User: What is the target?

Model: It is nucleoid-associated protein GX702_12770 from the Terrabacteria group, possibly just one domain of it.

User: And the site?

Model: It is a patch of helices, strands and loops, and the binder is a nanobody. Every structure and binding outcome here is computed, not measured.

User: Here is the target sequence: MGSKGKRRFKAPKGPGGNMMRQLEELQNQMAQAQSSLEEETVTVSVGGGAITVVMSGTQELKSIKIQPEVVDPEDVEMLQDLIVAAIKEAQNKSQELAASKLGPLAGGIDIPGLF

Here is the starting nanobody: QVQLQQSGGGLVQAGGSLRLSCAASGRTLRRYEVGWFRQAPGKEREFVGGILFRVGYTTYADSVRGRFTISRDDAKATVYLQMNSLKPEDTAVYYCATVLVAQLGDGGRGFNIWGQGTQVTVSS

Predicted structure:
Amino acid sequence: MGSKGKRRFKAPKGPGGNMMRQLEELQNQMAQAQSSLEEETVTVSVGGGAITVVMSGTQELKSIKIQPEVVDPEDVEMLQDLIVAAIKEAQNKSQELAASKLGPLAGGIDIPGLF
Amino acid sequence: QVQLQQSGGGLVQAGGSLRLSCAASGRTLRRYEVGWFRQAPGKEREFVGGILFRVGYTTYADSVRGRFTISRDDAKATVYLQMNSLKPEDTAVYYCATVLVAQLGDGGRGFNIWGQGTQVTVSS
């Protein structure tokens, strides 16, 4: 059948080649998802908008907005508590965003060092 | 320990007004947010509004904004909910509750000290 001397593709089509391609495609999708998380943000408010924090999907703090009405020079500790609370909640929401973006890509395949 | 005693409430005709009170005993509310919640029969409890007691900063659910006003009396450690232009849909048991400001971001820790509840009934 075929003929002798016919130039063949040098790329093998065995089962190992398909698995390596699938792993490479998954790794590229994960890298792209991680890159998009750097640009995506969550916005969190505590105290009914007293403090608003914007944080990236990679846990980078982008901004803090403080309502002037909650700034009391005689009680700085309360302002500090509000800010800490806002940052903690933003970290939780950022982690949820990352999990929602990366979780489906990691499902069914064990990739060491991904998290 | 903070304990919350509620008062006010009752029966009122649509368009009427009521003022609810929530008084703390044993401690100041200085480091707390005080929230108002309500629960109608067969429905889930919903947030009505809240106040950062020390500074007086308030927020409201959209369903009551412009009709309800939260205020406080620092000397009496008391928070008030002034309810105006009441509708039959406002009929519920109303609760006040507190949470330490420092605990607002502690995932899963919400308001953890609750008043006993007071019935508000708005008739048509």

Numbering is sequential along each chain, not an antibody scheme, and mutations are always in the binder.

Round 1 changes L to T at position 52, in CDR2, and G to T at position 105, in CDR3. L52 rests on target G47, M78 and L82, while G105 grazes A85, K88, E89 and N92. Is predicted affinity enhanced over the starting design?

Model: No, greatly diminished, and no reliable pose emerges. Threonine may be too small and polar to replace leucine on that hydrophobic patch, but either mutation could be responsible.

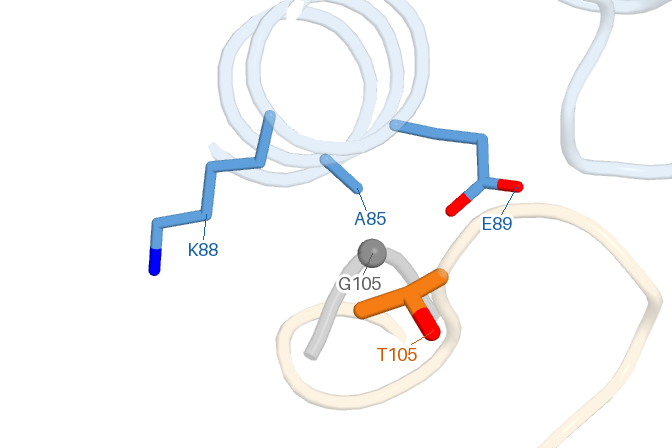
G to T at position 105, overlaid on the earlier pose near A85, K88 and E89, with the old side chain gray, the new one orange and target residues blue. These views use one predicted model apiece and draw its polar contacts as dashes; the text counts only contacts that most of the models share.

User: Round 2 changes R to K at position 31, in CDR1, and V to T at position 101, in CDR3. R31 forms a salt bridge with target D75, and V101 lies against D81 and L82. Better binder or worse?

Model: A worse binder, as predicted, with uncertain placement. Lysine keeps the charge and threonine the shape, so altered reach at 31 or added polarity at 101 may matter.

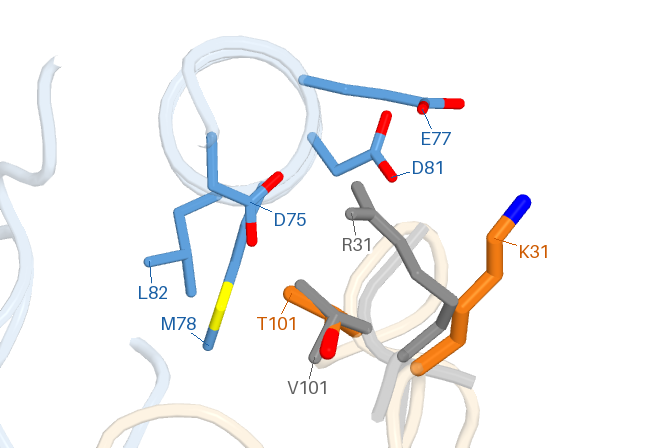
R to K at position 31 and V to T at position 101, with target D75, M78, D81 and L82.

User: Round 3 changes E to H at position 33, in CDR1, and G to P at position 105. E33 brushes target G47, and G105 skims A85, K88, E89 and N92. Does it bind less or more avidly?

Model: Less avidly, the prediction says, and without a dependable pose. Those faint contacts explain little, though proline could constrain CDR3 unfavorably.

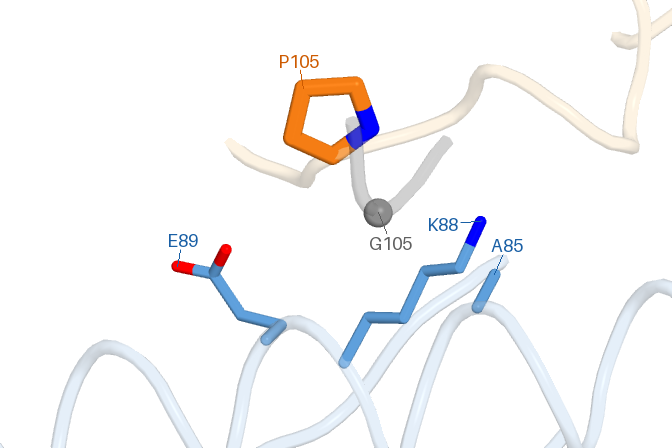
G to P at position 105, overlaid on the earlier pose near target A85, K88 and E89.

User: Round 4 changes R to H at position 31 and Y to F at position 57, in CDR2. R31 pairs with target D75, and Y57 covers G49, A50, Q67 and V70. Does the binder bind better?

Model: Yes, it is predicted to, and this becomes the running best. H31 hydrogen-bonds to target D75 and packs against D75 and M78. F57 keeps the tyrosine's contacts and adds E69. Both rings may fit more snugly, but their contributions cannot be separated.

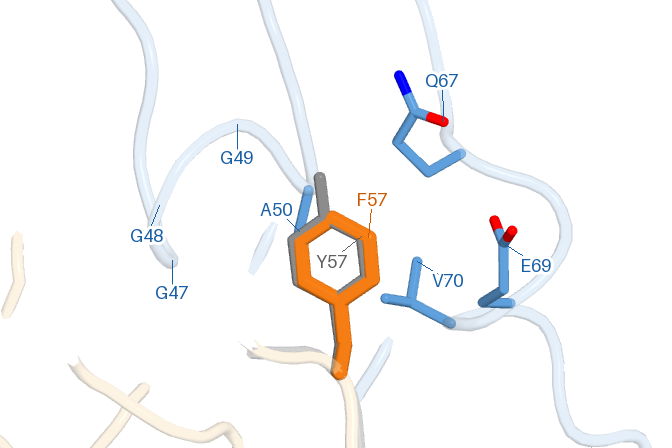
Y to F at position 57, with target G49, A50, Q67, E69 and V70.

User: Round 5 changes V to L at position 101, where valine touches target D81 and L82. Is affinity enhanced over the running best?

Model: No, predicted affinity is comparable, so valine stays. L101 touches target M78 and L82, while both it and binder A102 lose D81. The longer side chain seems merely to trade contacts.

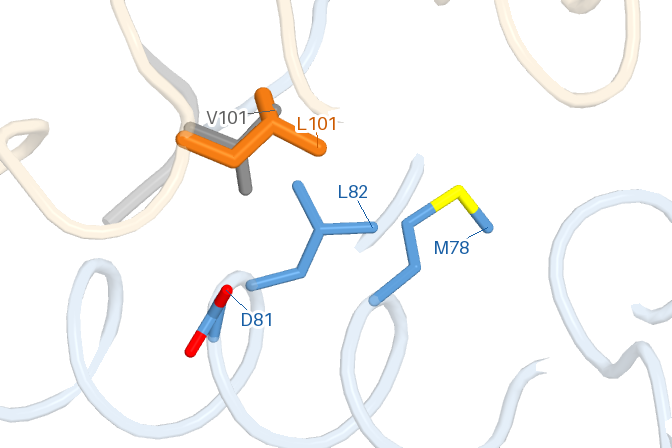
V to L at position 101, with target M78, D81 and L82.

User: Round 6 changes A to V at position 102 and L to R at position 104, both in CDR3. A102 sits against target D81, and L104 against V46. Better or worse?

Model: A much worse binder in the prediction, with no trustworthy pose. A charge may suit hydrophobic V46 poorly, or branched valine may fit badly beside D81.

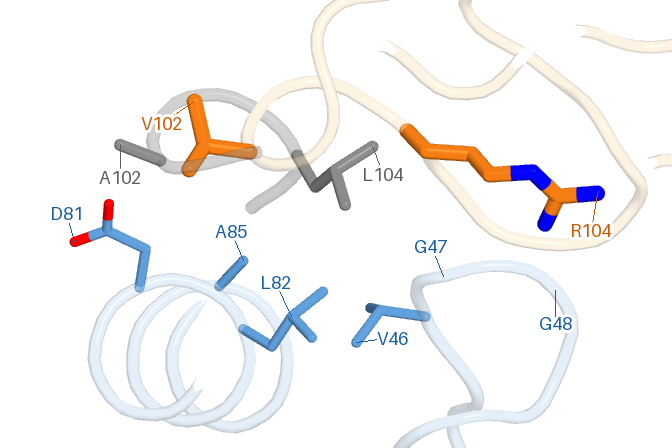
A to V at position 102 and L to R at position 104, with target V46, D81 and L82.

User: Round 7 changes only A to R at position 102, the alanine touching target D81. Less or more avid?

Model: About equally avid, as modelled, so it is not kept. R102 retains the packing and adds a salt bridge to D81. Perhaps the cost of desolvating the charges offsets their attraction.

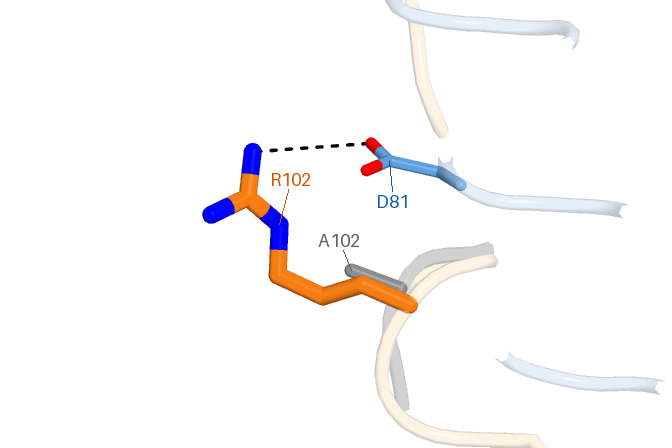
A to R at position 102, with target D81.

User: Round 8 changes L to Y at position 52, where leucine now contacts target G47 and L82. Does it bind better?

Model: No, predicted binding is far worse, and no convincing pose remains. This mutation acts alone, which suggests that the space fits leucine but not a bulky ring with a hydroxyl.

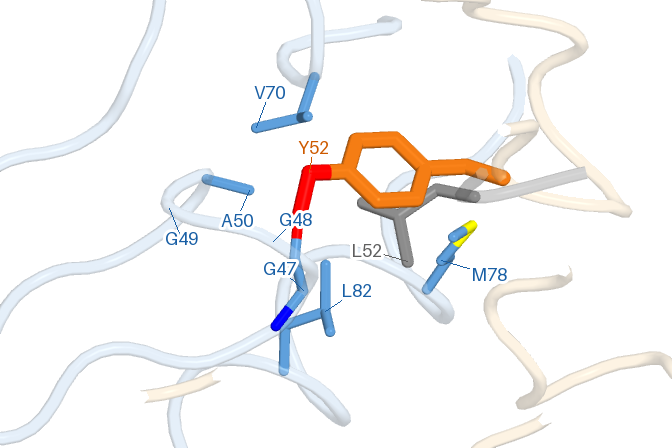
L to Y at position 52, with target G47, V70, M78 and L82.

User: Round 9 changes R to E at position 54, in CDR2, and A to L at position 102. R54 forms salt bridges with target D72 and D75 and leans on M78, while A102 touches D81. Is affinity enhanced?

Model: No, expected affinity is sharply diminished, and the pose is unresolved. Glutamate would face two aspartates, so repulsion is plausible, though L102 may contribute.

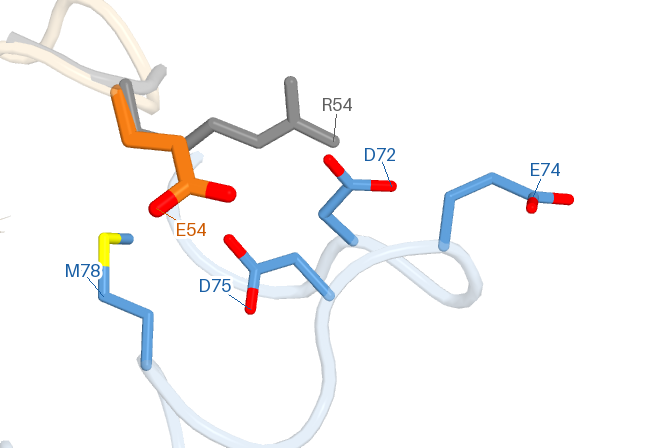
R to E at position 54, overlaid on the earlier pose near target D72, E74, D75 and M78.

User: Round 10 changes R to T at position 54, again with A to L at position 102. The original residues touch target D72, D75 and M78, and D81, respectively. Better or worse?

Model: Much worse, by prediction, again without a credible pose. Threonine is neutral, so repulsion cannot explain both rounds. Losing the salt bridges could, but so could the shared L102.

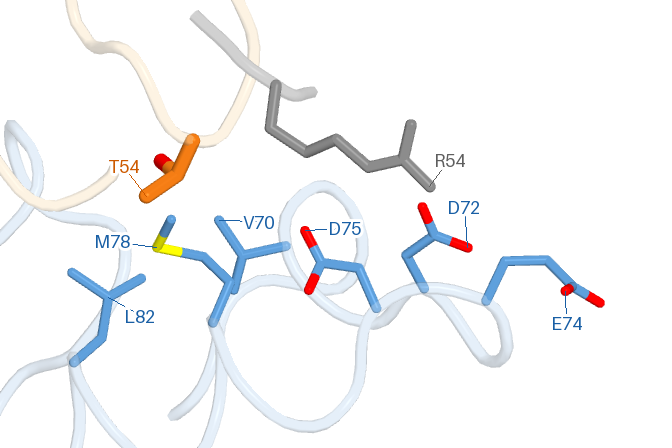
R to T at position 54, with target D72, D75 and M78.

User: Round 11 changes E to D at position 33, where glutamate only brushes target G47 and G48. Less or more avid?

Model: Far less avid in the model, with no firm placement. The contacts do not explain this. E33 may help position the binder's own loops, which would also fit round 3.

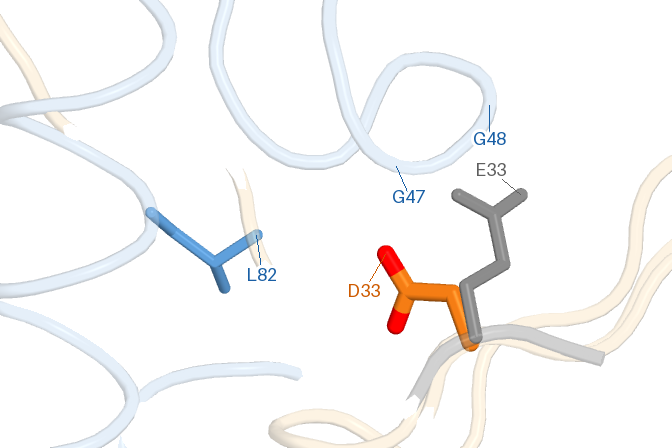
E to D at position 33, overlaid on the earlier pose near target G47, G48 and L82.

User: Round 12 changes L to V at position 52 and R to L at position 54. L52 touches target G47 and L82, and R54 engages D72, D75 and M78. Does it bind better?

Model: No, it is predicted to bind far worse, and its pose is unreliable. Valine may fall short of L82, and leucine cannot form salt bridges. Either loss might suffice.

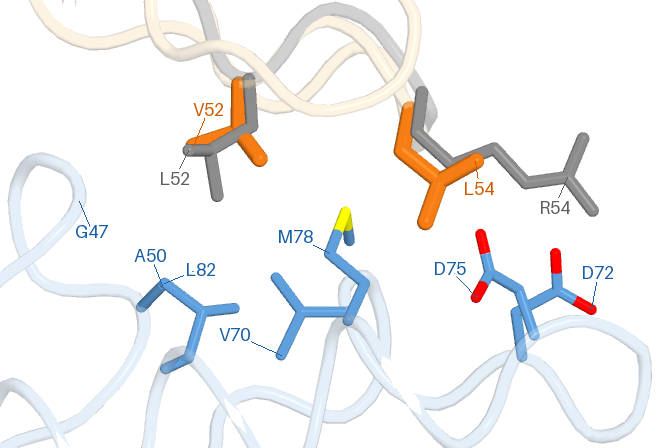
L to V at position 52 and R to L at position 54, overlaid on the earlier pose near target G47, D72, D75 and L82.

User: Round 13 changes G to K at position 105, where glycine grazes target A85, K88, E89 and N92. Is affinity enhanced?

Model: Yes, predicted affinity is enhanced, making this the running best. K105 packs against target E89. Binder D106 gives up its salt bridge with target K88, instead touching V44 and hydrogen-bonding to the S45 backbone, while binder V101 gains target M78. CDR3 appears to settle differently, and flexible, positive lysine may suit this spot better than threonine or proline.

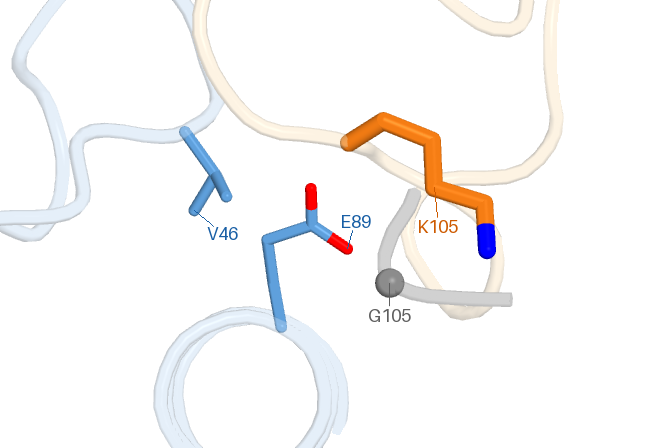
G to K at position 105, with the old binder overlaid on the new pose near target V46 and E89.

User: Round 14 combines V to L at position 101 with A to R at position 102. V101 touches target M78, D81 and L82, and A102 touches D81. Better or worse?

Model: Neither; the prediction stays comparable, and the pair is not kept. L101 loses target D81, R102 packs against it without a salt bridge, and binder L52 regains target M78. The small shifts may cancel.

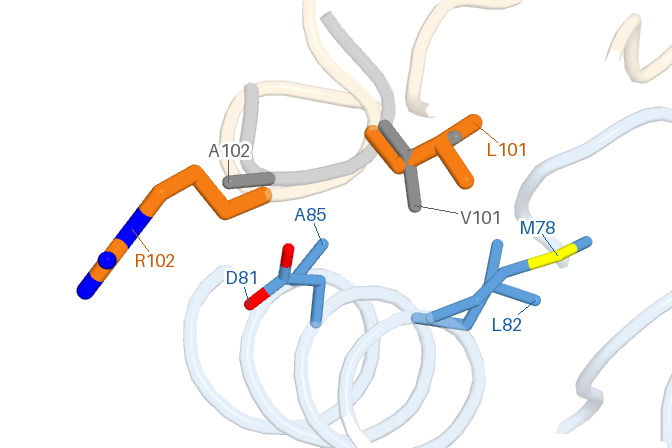
V to L at position 101 and A to R at position 102, with target M78, D81 and L82.

User: Round 15 changes F to N at position 57, where the ring covers target G49, A50, Q67, E69 and V70. Less or more avid?

Model: Much less avid, as computed, with no dependable pose. Tyrosine and phenylalanine both cover this surface, whereas asparagine is probably too small and polar.

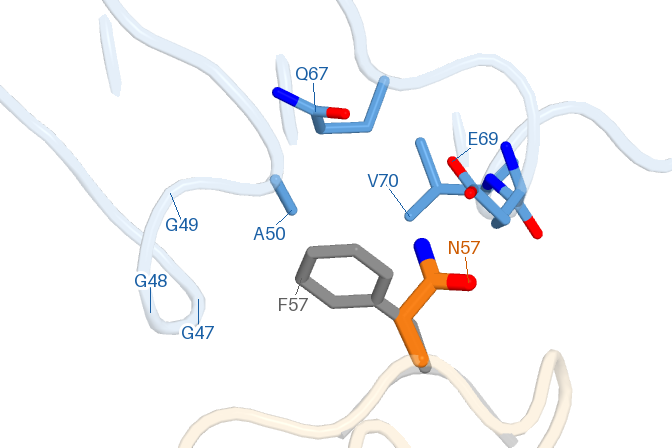
F to N at position 57, overlaid on the earlier pose near target G49, A50, Q67, E69 and V70.

User: Round 16 changes R to Y at position 30, in CDR1, and L to Y at position 52. R30 skims target M78, and L52 rests on L82. Does it bind better?

Model: No, modelled binding is far worse, and placement is uncertain. Y52 alone did likewise in round 8, so this reveals little about position 30.

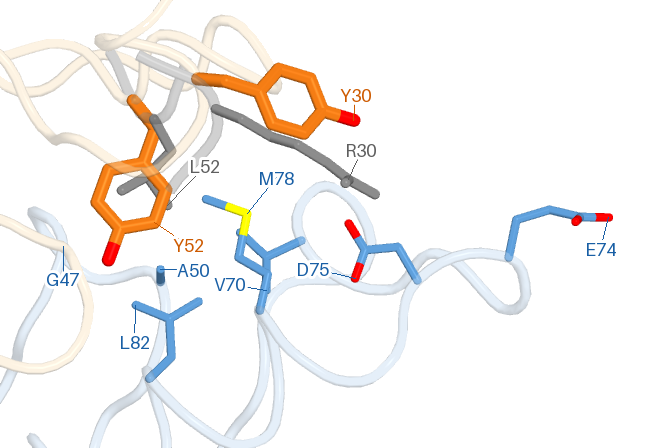
R to Y at position 30 and L to Y at position 52, with target D75, M78 and L82.

User: Round 17 changes T to D at position 59, in CDR2, and G to A at position 107, in CDR3. T59 touches target G48, and G107 forms a backbone-to-backbone hydrogen bond with S45. Is affinity enhanced?

Model: No, expected affinity is comparable, so neither is kept. D59 still touches target G48, A107 only grazes S45, and binder R54 loses its packing against target D75. These contacts may be minor, or the effects may offset each other.

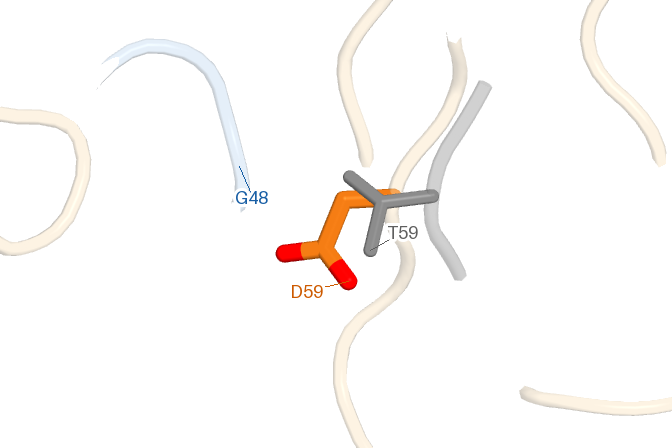
T to D at position 59, with target G48.

User: Round 18 changes A to R at position 102 and R to K at position 109, in CDR3. A102 touches target D81, and R109 lies near the like charge of target K93. Better or worse?

Model: A better binder, as predicted, and both are kept. R102 forms a salt bridge with target D81 and packs against D81 and V84. K109 makes no steady target contact, and binder L52 regains target M78. Relieved repulsion may help, since R102 brought no gain earlier, but K109 is never tested alone.

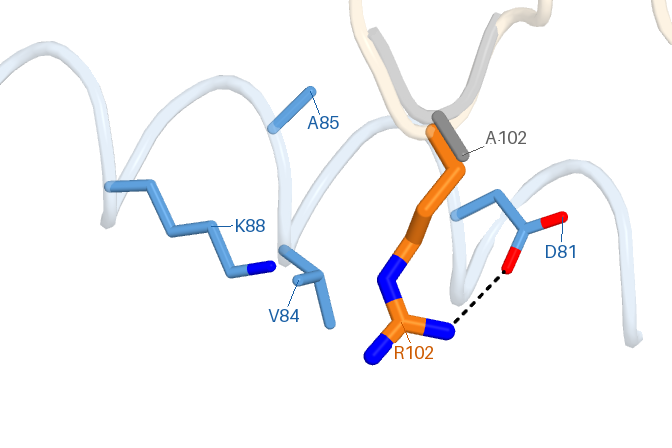
A to R at position 102, with target D81, V84, A85 and K88.

User: Which design is best overall?

Model: The round 18 design, carrying H31, F57, R102, K105 and K109. It is predicted to bind far better than the start, with moderate confidence in its interface.

Its sequence is: QVQLQQSGGGLVQAGGSLRLSCAASGRTLRHYEVGWFRQAPGKEREFVGGILFRVGFTTYADSVRGRFTISRDDAKATVYLQMNSLKPEDTAVYYCATVLVRQLKDGGKGFNIWGQGTQVTVSS

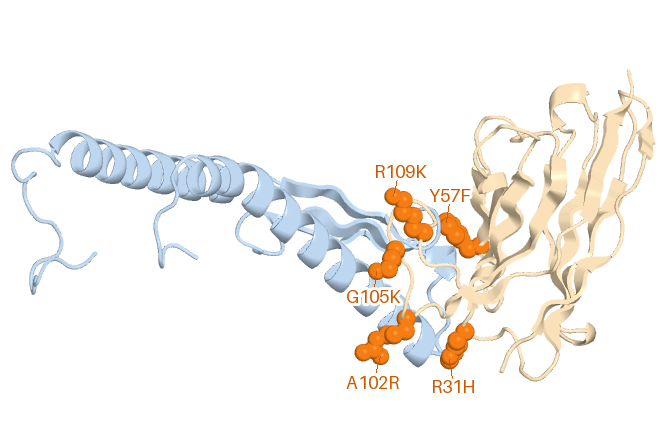
The whole final complex, with the target pale blue, the binder pale orange and side chains differing from the start as orange spheres.

User: What does this target want from a binder?

Model: The predictions favor hydrophobic packing bordered by partners for the target's acidic residues. Binder L52 and V101 cover the patch around target M78 and L82, with leucine also tolerated at 101. Position 57 favors an aromatic ring over target G49, A50 and V70, while binder V55 and L104 meet target V70 and V46.

Around them, binder R54 pairs with target D72 and D75, binder R30 and H31 engage D75, and binder R102 pairs with D81. Lysine at 105, against target E89, is the one gain traced to a single mutation, and it comes with binder D106 reaching the target's S45 backbone.

The predictions disfavor tyrosine at 52, asparagine at 57 and even aspartate at 33. Smaller residues at 52, loss of R54, arginine at 104 and a positive charge near target K93 also look unfavorable, though that evidence comes only from paired mutations.